# Fitting a nanobody to YbaB

The target is the nucleoid-associated protein YbaB from Mycobacteriaceae: MSEASQTEDAATVFASLDDHGKRAFCEQELDDIYDGLDKLIQAISGIKVLAEDPDGVIQLTVGCDGRLIKLWIDPGATNRFTHLVLEQKFNQTMRDALDEVARARSEMNASAVNYLPPN

The starting binder is a nanobody (VHH): EVQLVESGGGLVQPGGSLRLSCAASGFKFRGLWIIGWVRRAPGKGEELVAYIELYDGSTWYADSVKGRFTISADISKNTAYLQMNSLRVEDTAVYYCARIARFYGGRVEFKYWGQGTLVTVSS

Folding the sequences together gives this model.
């Protein structure tokens, strides 16, 4: 084998084209790359995770960039838990949500080849 | 224990209507939960049909059902509904009520616990 075999197939096709054909070939390759990147960006930007603490008193939503989008605290939570316990519940729930966002981003990045043309 | 129990399915003619219900227990319809309907047709995977965000009532519909289906929730009854109008043969499926956990670039991860309710649309 040589790297030239696969490069020659694409390079041979490209070399056989006139100037107009060469431009069209490059434009198609760029279009394919842009389409794949757009799909990947759409997939990543759509990531949103909802998490809840085990006692059901704190819920939150975290976006693809790890920022808190929404926070909900059960109105009766201060009757059940001290401020310090509620802070601990929030921090743990936030960490859990961030881990899930990171996992979702990793899954999307690992599949990025599906959004880019082969070669 | 979380449960979502579906009901209201049946046999209906094309162009007909049905109203599905989803009764929740083990959690309350409050806060940030998102409730949806997922369907599974014979030989096909799961399709998210519609969802409603309980916080502000915002809704979403799949293109295949937009304009024909309406999702709603009654927080005081802990129940969600799917009003299905102008039914077509391709709407035939088992419909599951689900709680959405994660959005994923045009996909959603959801969880359902019930057996679903069968909707059959045929002449």
């Amino acid at each position: 084998m040589s790297e030239a075999s696969q490069t020659e197939d694409a390079a041979t096709v490209f070399a056989s084209l006139d100037d107009h054909g060469k431009r069209a070939f490059c434009e198609q390759e760029l279009d394919d790359i842009y389409d794949g990147l757009d799909k990947l960006i759409q997939a990543i930007s759509g990531i949103k995770v909802l998490a809840e603490d085990p006692d059901g008193v704190i819920q939150l939503t975290v976006g693809c960039d790890g920022r808190l989008i929404k926070l909900w605290i059960d109105p009766g939570a201060t009757n059940r838990f001290t401020h310090l316990v509620l802070e601990q519940k929030f921090n743990q729930t936030m960490r859990d949500a961030l881990d899930e966002v990171a996992r979702a981003r990793s899954e999307m990045n690992a599949s990025a080849v599906n959004y880019l043309p082969p070669n | 224990e979380v449960q979502l129990v579906e009901s209201g399915g049946g046999l209906v003619q094309p162009g007909g209507s049905l109203r599905l219900s989803c009764a929740a227990s083990g959690f309350k319809f409050r806060g940030l939960w998102i409730i949806g309907w997922v369907r599974r047709a014979p030989g096909k995977g799961e399709e998210l049909v519609a969802y409603i965000e309980l916080y502000d009532g915002s809704t979403w519909y799949a293109d295949s059902v937009k304009g024909r289906f309406t999702i709603s929730a009654d927080i005081s009854k802990n129940t969600a509904y799917l009003q299905m109008n102008s039914l077509r043969v391709e709407d035939t499926a088992v419909y599951y009520c689900a709680r959405i956990a994660r959005f994923y670039g045009g996909r959603v991860e959801f969880k359902y616990w019930g057996q679903g309710t069968l909707v059959t649309v045929s002449s």

The site spans a β-sheet and neighbouring helices of YbaB. The nanobody's CDR1 loop lies on the sheet, while CDR3 pairs with a strand, backbone to backbone, and reaches the helices. Residues are numbered sequentially along each chain, without an antibody numbering scheme. All structures and binding outcomes here are computed, and none has been checked by experiment.

Each variant is made from the current lead, initially the starting binder, and compared with it.

## CDR3 at the helices, CDR1 on the sheet

What does Y104R do to a binder whose Tyr104 rests against target Met108?

Prediction: Affinity is expected to stay about the same, so the edit is not kept. Arg104 still meets Met108 and adds a salt bridge to target Glu107. An exposed ion pair may only repay the cost of shedding water.

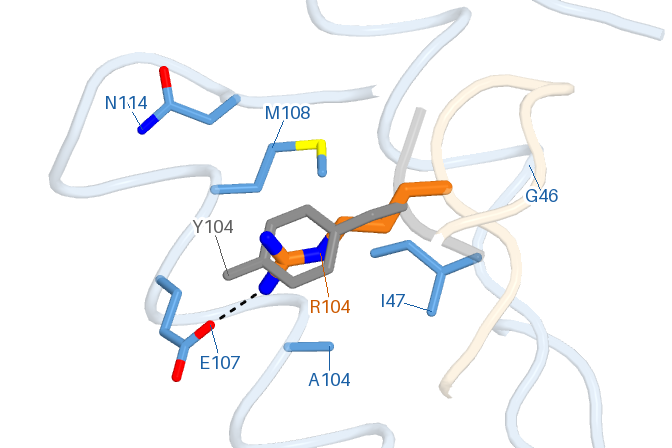
Y104R is shown with the old side chain gray, the new one orange, and target residues, including Glu107 and Met108, blue. Here and below, any dashes link polar atoms that lie close in one sampled model; the description keeps to bonds found in a majority of the models.

What follows from R30V with E53Q? Binder Arg30 lies against target Trp72 and pairs with Asp74, while binder Glu53 grazes target Lys48 and Lys70.

Prediction: The pair is predicted to impair binding and is dropped. Val30 retains Trp72 but loses the salt bridge, and Gln53 has no lasting contact. Removing either charge could be responsible.

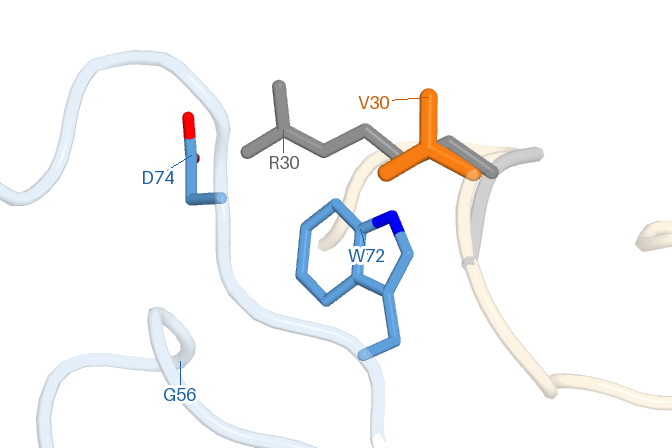
R30V is shown beside target Gly56, Trp72 and Asp74.

Binder Trp33 covers target Leu50, Glu52 and Gln59. How does W33H fare?

Prediction: This edit is expected to enhance affinity, and the variant becomes the current lead. His33 hydrogen-bonds to Glu52 and Gln59, which probably prefer a polar partner to a large, mostly nonpolar ring. Binder Tyr55 also gains contact with target Trp72, and binder Arg99 forms a salt bridge with Glu52.

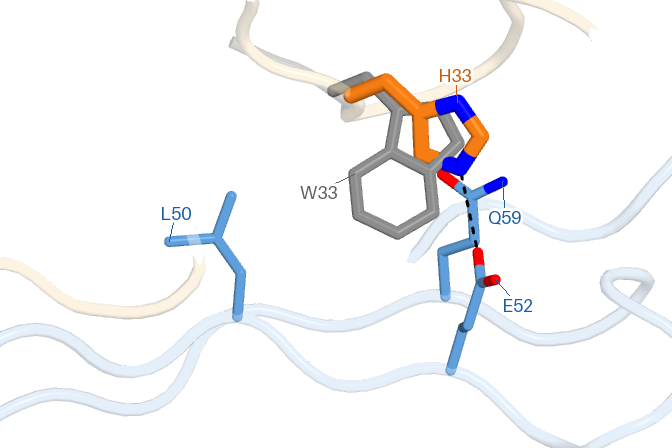
W33H is shown with target Leu50, Glu52 and Gln59.

What about G106D, where binder Gly106 has no persistent target contact?

Prediction: G106D is predicted to improve binding and joins W33H in the current lead. Asp106 only brushes target Tyr115, but binder Tyr104 gains a hydrogen bond to target Glu107, and binder Lys111 a salt bridge to target Glu52. The benefit may be indirect, with the less flexible residue steadying CDR3.

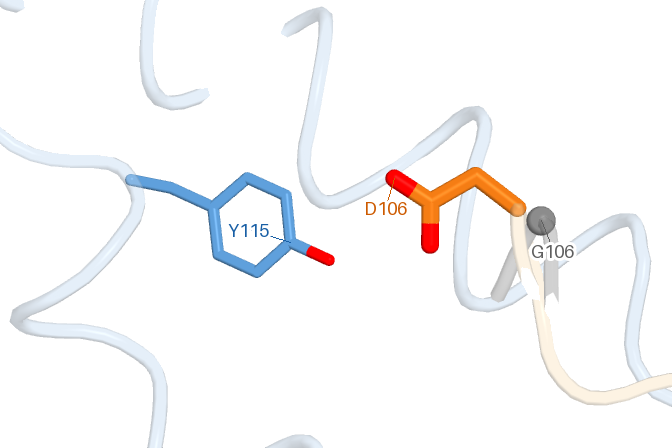
G106D is shown near target Tyr115.

Binder Gly31 makes glancing contact with target Gln59 and Trp72. What happens with G31R?

Prediction: It is expected to reduce affinity sharply and is discarded. The variant cannot be placed reliably on the target, so its contacts are unknown. Arginine may be too bulky here, or the loop may need a backbone shape that favors glycine.

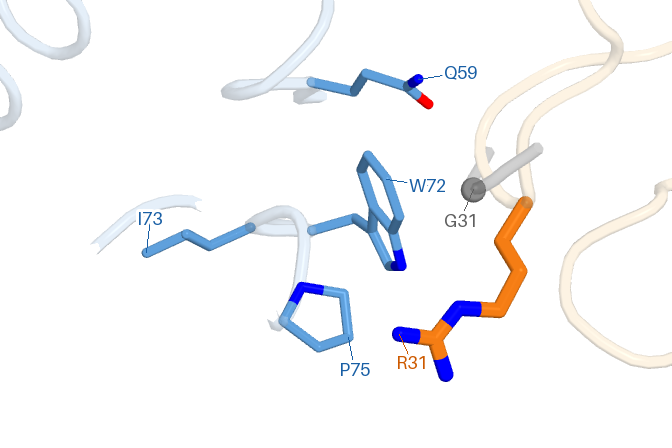
G31R is laid onto the earlier design's pose, near target Gln59, Trp72, Ile73 and Pro75.

## The CDR3 tip and the contacts along the strands

How do R102F and Y104V act together? Binder Arg102 touches target Val49 and pairs with Glu100 and Glu107, though it sits near the target's like-charged Arg103. Binder Tyr104 packs and hydrogen-bonds with target Ala104, Glu107 and Met108.

Prediction: Together they are predicted to impair binding, and the current lead stands. Phe102 lies against target Val49 and Glu100, and Val104 against Ile47 and Met108. Nonpolar contact apparently fails to make up for the lost polar bonds, though the two edits cannot be judged separately.

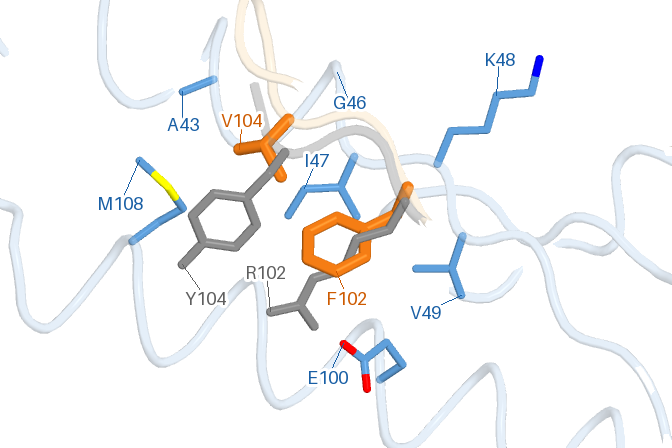
R102F and Y104V are shown with target Ile47, Val49, Glu100 and Met108.

Binder Asp106 just reaches target Tyr115. What is the effect of D106I?

Prediction: Isoleucine is expected to reduce affinity, so Asp106 stays. Ile106 finds no steady partner, binder Gly105 moves its backbone hydrogen bond from target Ala43 to Gly46, and binder Lys111 loses its salt bridge. A branched, nonpolar residue may unsettle the loop where aspartate supports it.

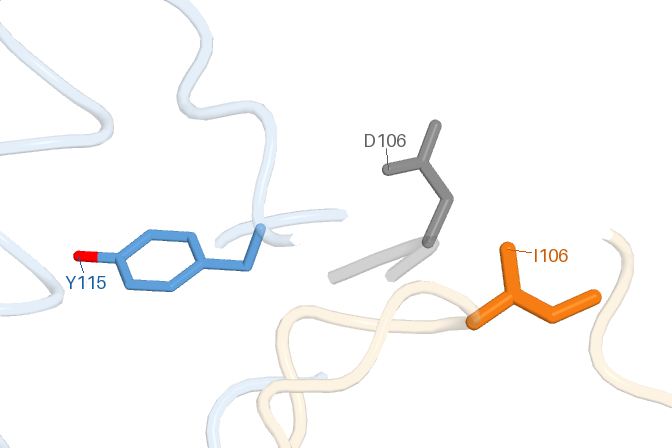
D106I is shown beside target Tyr115.

What comes of I34F with G105W? Binder Ile34 sits against target Leu50, and binder Gly105 shares a backbone hydrogen bond with target Ala43.

Prediction: This variant is predicted to impair binding severely and is set aside. Phe34 still meets Leu50, while Trp105 trades the backbone bond for contact with target Gln42, Ala43 and Tyr115. Binder Arg30 also loses a hydrogen bond to target Gly56. Either larger ring could be displacing its loop.

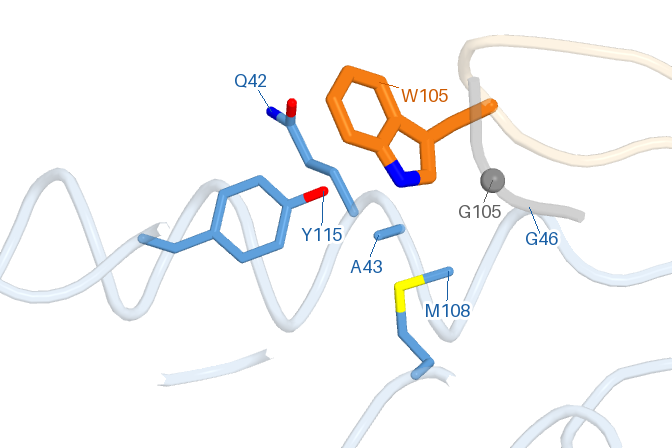
G105W is shown among target Gln42, Ala43, Gly46, Met108 and Tyr115.

Binder Leu32 nestles among target Gln59, Leu60, Lys70, Leu71 and Trp72, with its backbone hydrogen-bonded to Gln59. Binder Arg99 pairs with target Glu52. What do L32T and R99Y do?

Prediction: They are expected to reduce affinity greatly, and neither is kept. No dependable bound arrangement emerges. Poorer filling of the leucine's niche, loss of the arginine's charge, or both could account for this.

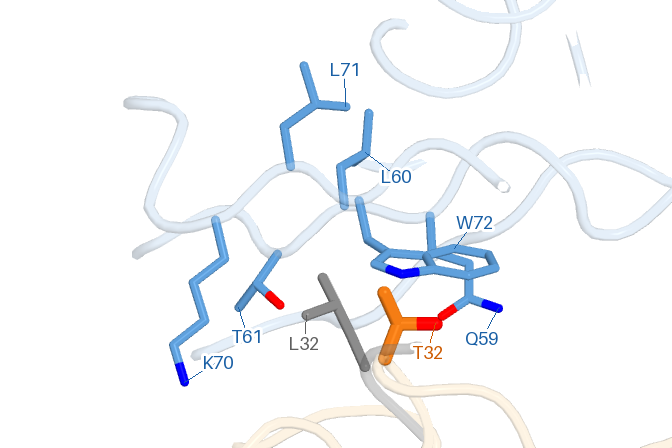
L32T is laid onto the earlier design's pose, by target Gln59, Leu60, Lys70, Leu71 and Trp72.

How does I34Y fare alone, at the binder isoleucine that contacts target Leu50?

Prediction: Tyrosine is predicted to impair binding, so Ile34 remains. Tyr34 keeps the Leu50 contact, and binder Asp56 gains a salt bridge to target Lys70. However, binder Gly105 again switches from target Ala43 to Gly46, suggesting that the ring's bulk nudges CDR3.

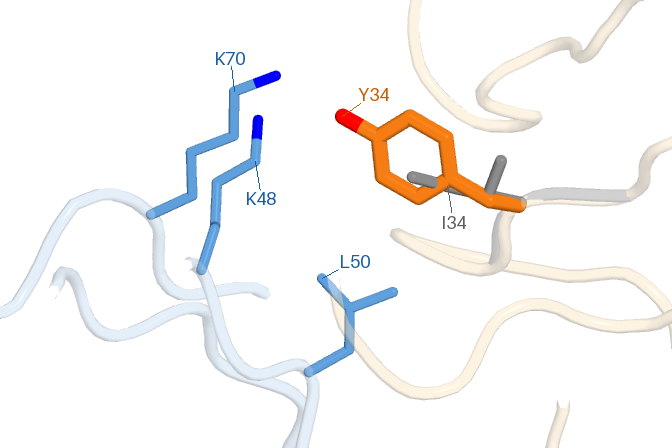
I34Y is shown with target Lys48, Leu50 and Lys70.

And G105Y alone, at the binder glycine whose backbone bonds to target Ala43?

Prediction: The edit is expected to reduce affinity and is not adopted. Tyr105 touches target Gln42 and Ala43 and hydrogen-bonds to Gln42, but the backbone bond disappears, as it does with tryptophan. Glycine probably allows a close approach that these rings prevent.

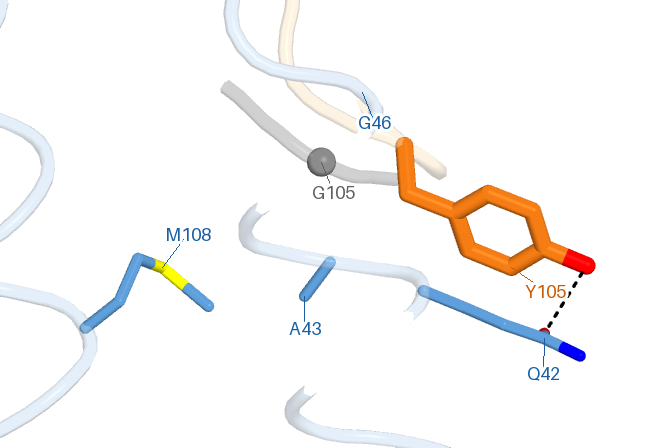
G105Y is shown near target Gln42, Ala43, Gly46 and Met108.

Binder Tyr104 both packs against and hydrogen-bonds to target Ala104, Glu107 and Met108. What happens when Y104F removes its hydroxyl?

Prediction: Predicted binding hardly changes, and the current lead keeps tyrosine. Phe104 touches the same residues without the hydrogen bonds, so those bonds seem to add little.

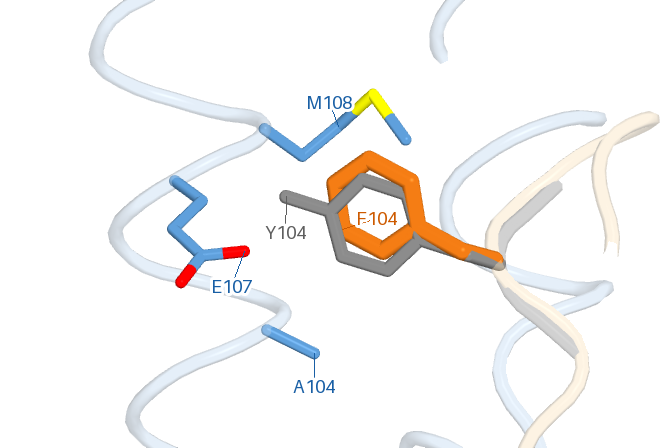
Y104F is shown against target Ala104, Glu107 and Met108.

## The sheet face and the charged rim

What does L32V do, shortening the binder leucine that sits among target Gln59, Leu60, Lys70, Leu71 and Trp72?

Prediction: Valine is predicted to impair binding heavily, and Leu32 is retained. The modelled complex is too uncertain to assign contacts. Valine and threonine are both shorter than leucine and branch next to the backbone, so reach and shape probably matter beyond simple hydrophobicity.

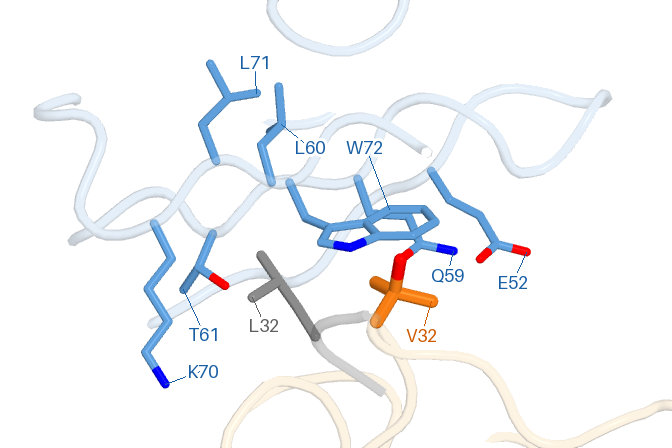
L32V is laid onto the earlier design's pose, with target Gln59, Leu60, Lys70, Leu71 and Trp72.

Binder Tyr55 leans on target Trp72. Binder Arg102 contacts target Val49 and pairs with Glu100 and Glu107, close to Arg103. What results from Y55D with R102E?

Prediction: The combination is expected to enhance affinity and becomes the current lead. Asp55 forms a salt bridge with target Lys70. Glu102 keeps the Val49 contact and, along with binder Glu109, pairs with target Arg103. These pairings apparently outweigh both glutamates' proximity to target Glu100 and the loss of binder Lys111's salt bridge, but neither edit can take the credit alone.

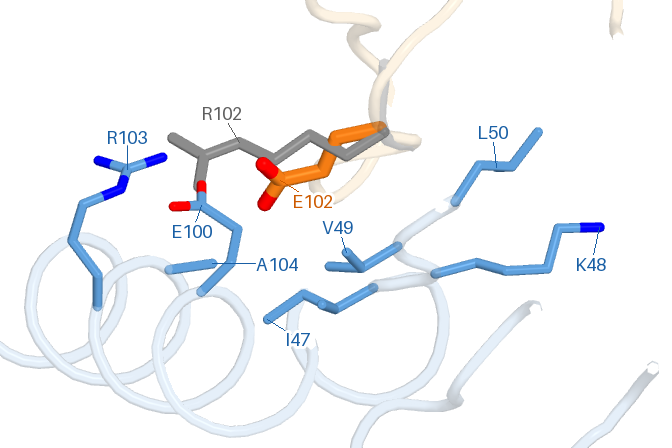
R102E is shown with target Val49, Glu100, Arg103 and Ala104.

What about Y104L? Binder Tyr104 still lies across target Ala104, Glu107 and Met108, hydrogen-bonding to the last two.

Prediction: Little change in affinity is expected, and the edit is not carried forward. Leu104 only skims the target around Ala43, Ile47, Ala104 and Met108. Since arginine and phenylalanine are also tolerated, close packing here seems dispensable.

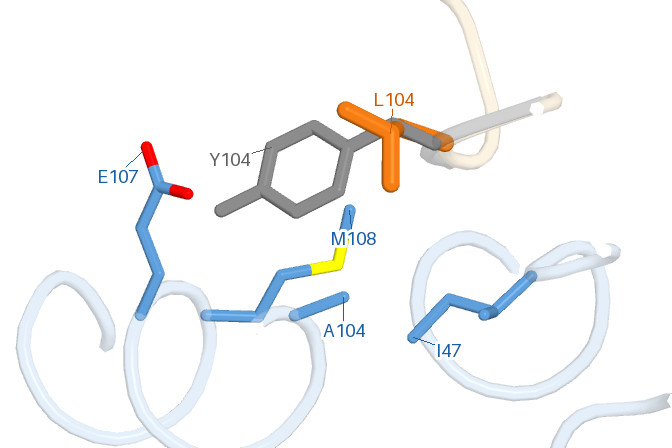
Y104L is shown beside target Ile47, Ala104, Glu107 and Met108.

Binder Arg30 touches target Trp72, pairs with Asp74 and bonds through its backbone to Gln59. How does R30M compare?

Prediction: Binding is predicted to hold level, and Arg30 stays. Met30 keeps only the Trp72 contact, while binder Lys111 regains its salt bridge to target Glu52. The Asp74 pairing therefore looks optional, and the earlier result for R30V with E53Q may reflect valine's shape or the loss of Glu53.

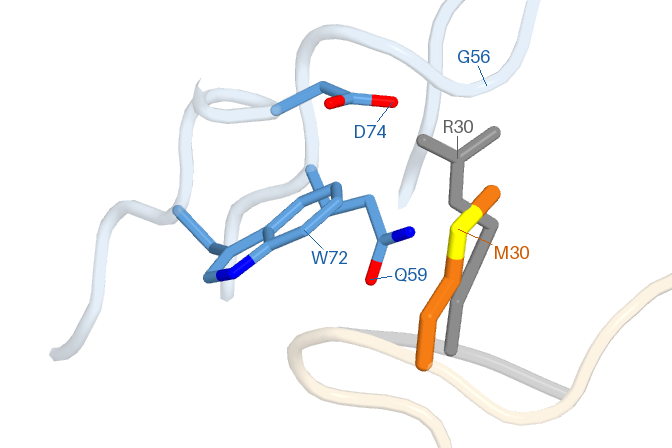
R30M is shown with target Gly56, Gln59, Trp72 and Asp74.

What does E109I change, given that binder Glu109 pairs with target Arg103 but lies near target Glu100?

Prediction: Expected affinity is much the same, leaving the current lead in place. Ile109 makes no lasting contact, and binder Glu102 also loses its bridge to Arg103. Lost attraction and relieved repulsion may roughly cancel.

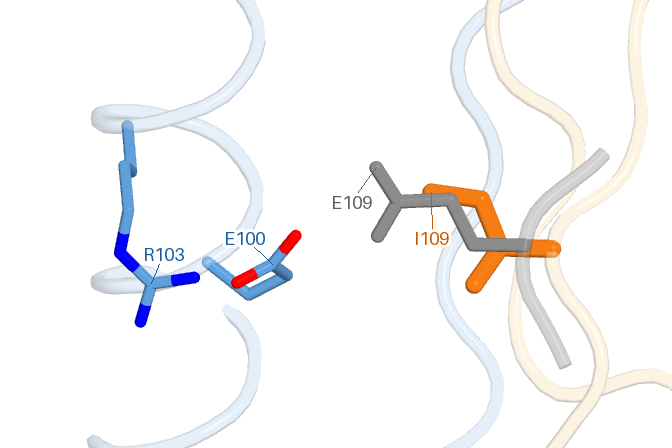
E109I is shown near target Glu100 and Arg103.

## The whole interface

The best design overall carries W33H, Y55D, R102E and G106D: EVQLVESGGGLVQPGGSLRLSCAASGFKFRGLHIIGWVRRAPGKGEELVAYIELDDGSTWYADSVKGRFTISADISKNTAYLQMNSLRVEDTAVYYCARIAEFYGDRVEFKYWGQGTLVTVSS

Together, these edits are predicted to improve binding greatly over the starting nanobody, and the interface is modelled with confidence.

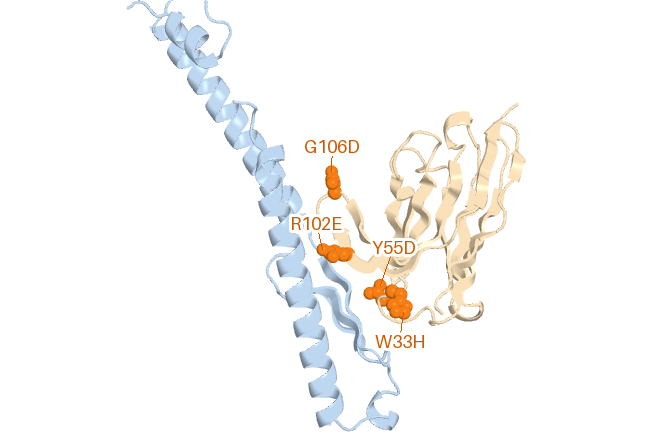
The final complex is shown with the target pale blue, the binder pale orange, and side chains that differ from the start as orange spheres.

On YbaB's sheet, the predictions favor a closely fitted CDR1: glycine at binder position 31, leucine at 32 beside target Leu71 and Trp72, a hydrogen-bonding histidine at 33 facing target Glu52 and Gln59, and isoleucine rather than an aromatic ring at 34.

In CDR3, the favored design pairs the backbones of binder Ala101 and Phe103 with target Leu50 and Lys48, and has glycine at 105 and aspartate at 106, probably for loop shape. It also sets binder Arg99 against target Glu52, binder Glu53 and Asp55 against target Lys70, and binder Glu102 against target Arg103, although none of these binder positions is edited alone. Binder positions 104 and 109 appear more forgiving, and position 30 accepts methionine.

The predictions chiefly argue against shortening binder Leu32, putting bulky side chains at 31, 34 or 105, and placing a branched nonpolar residue at 106.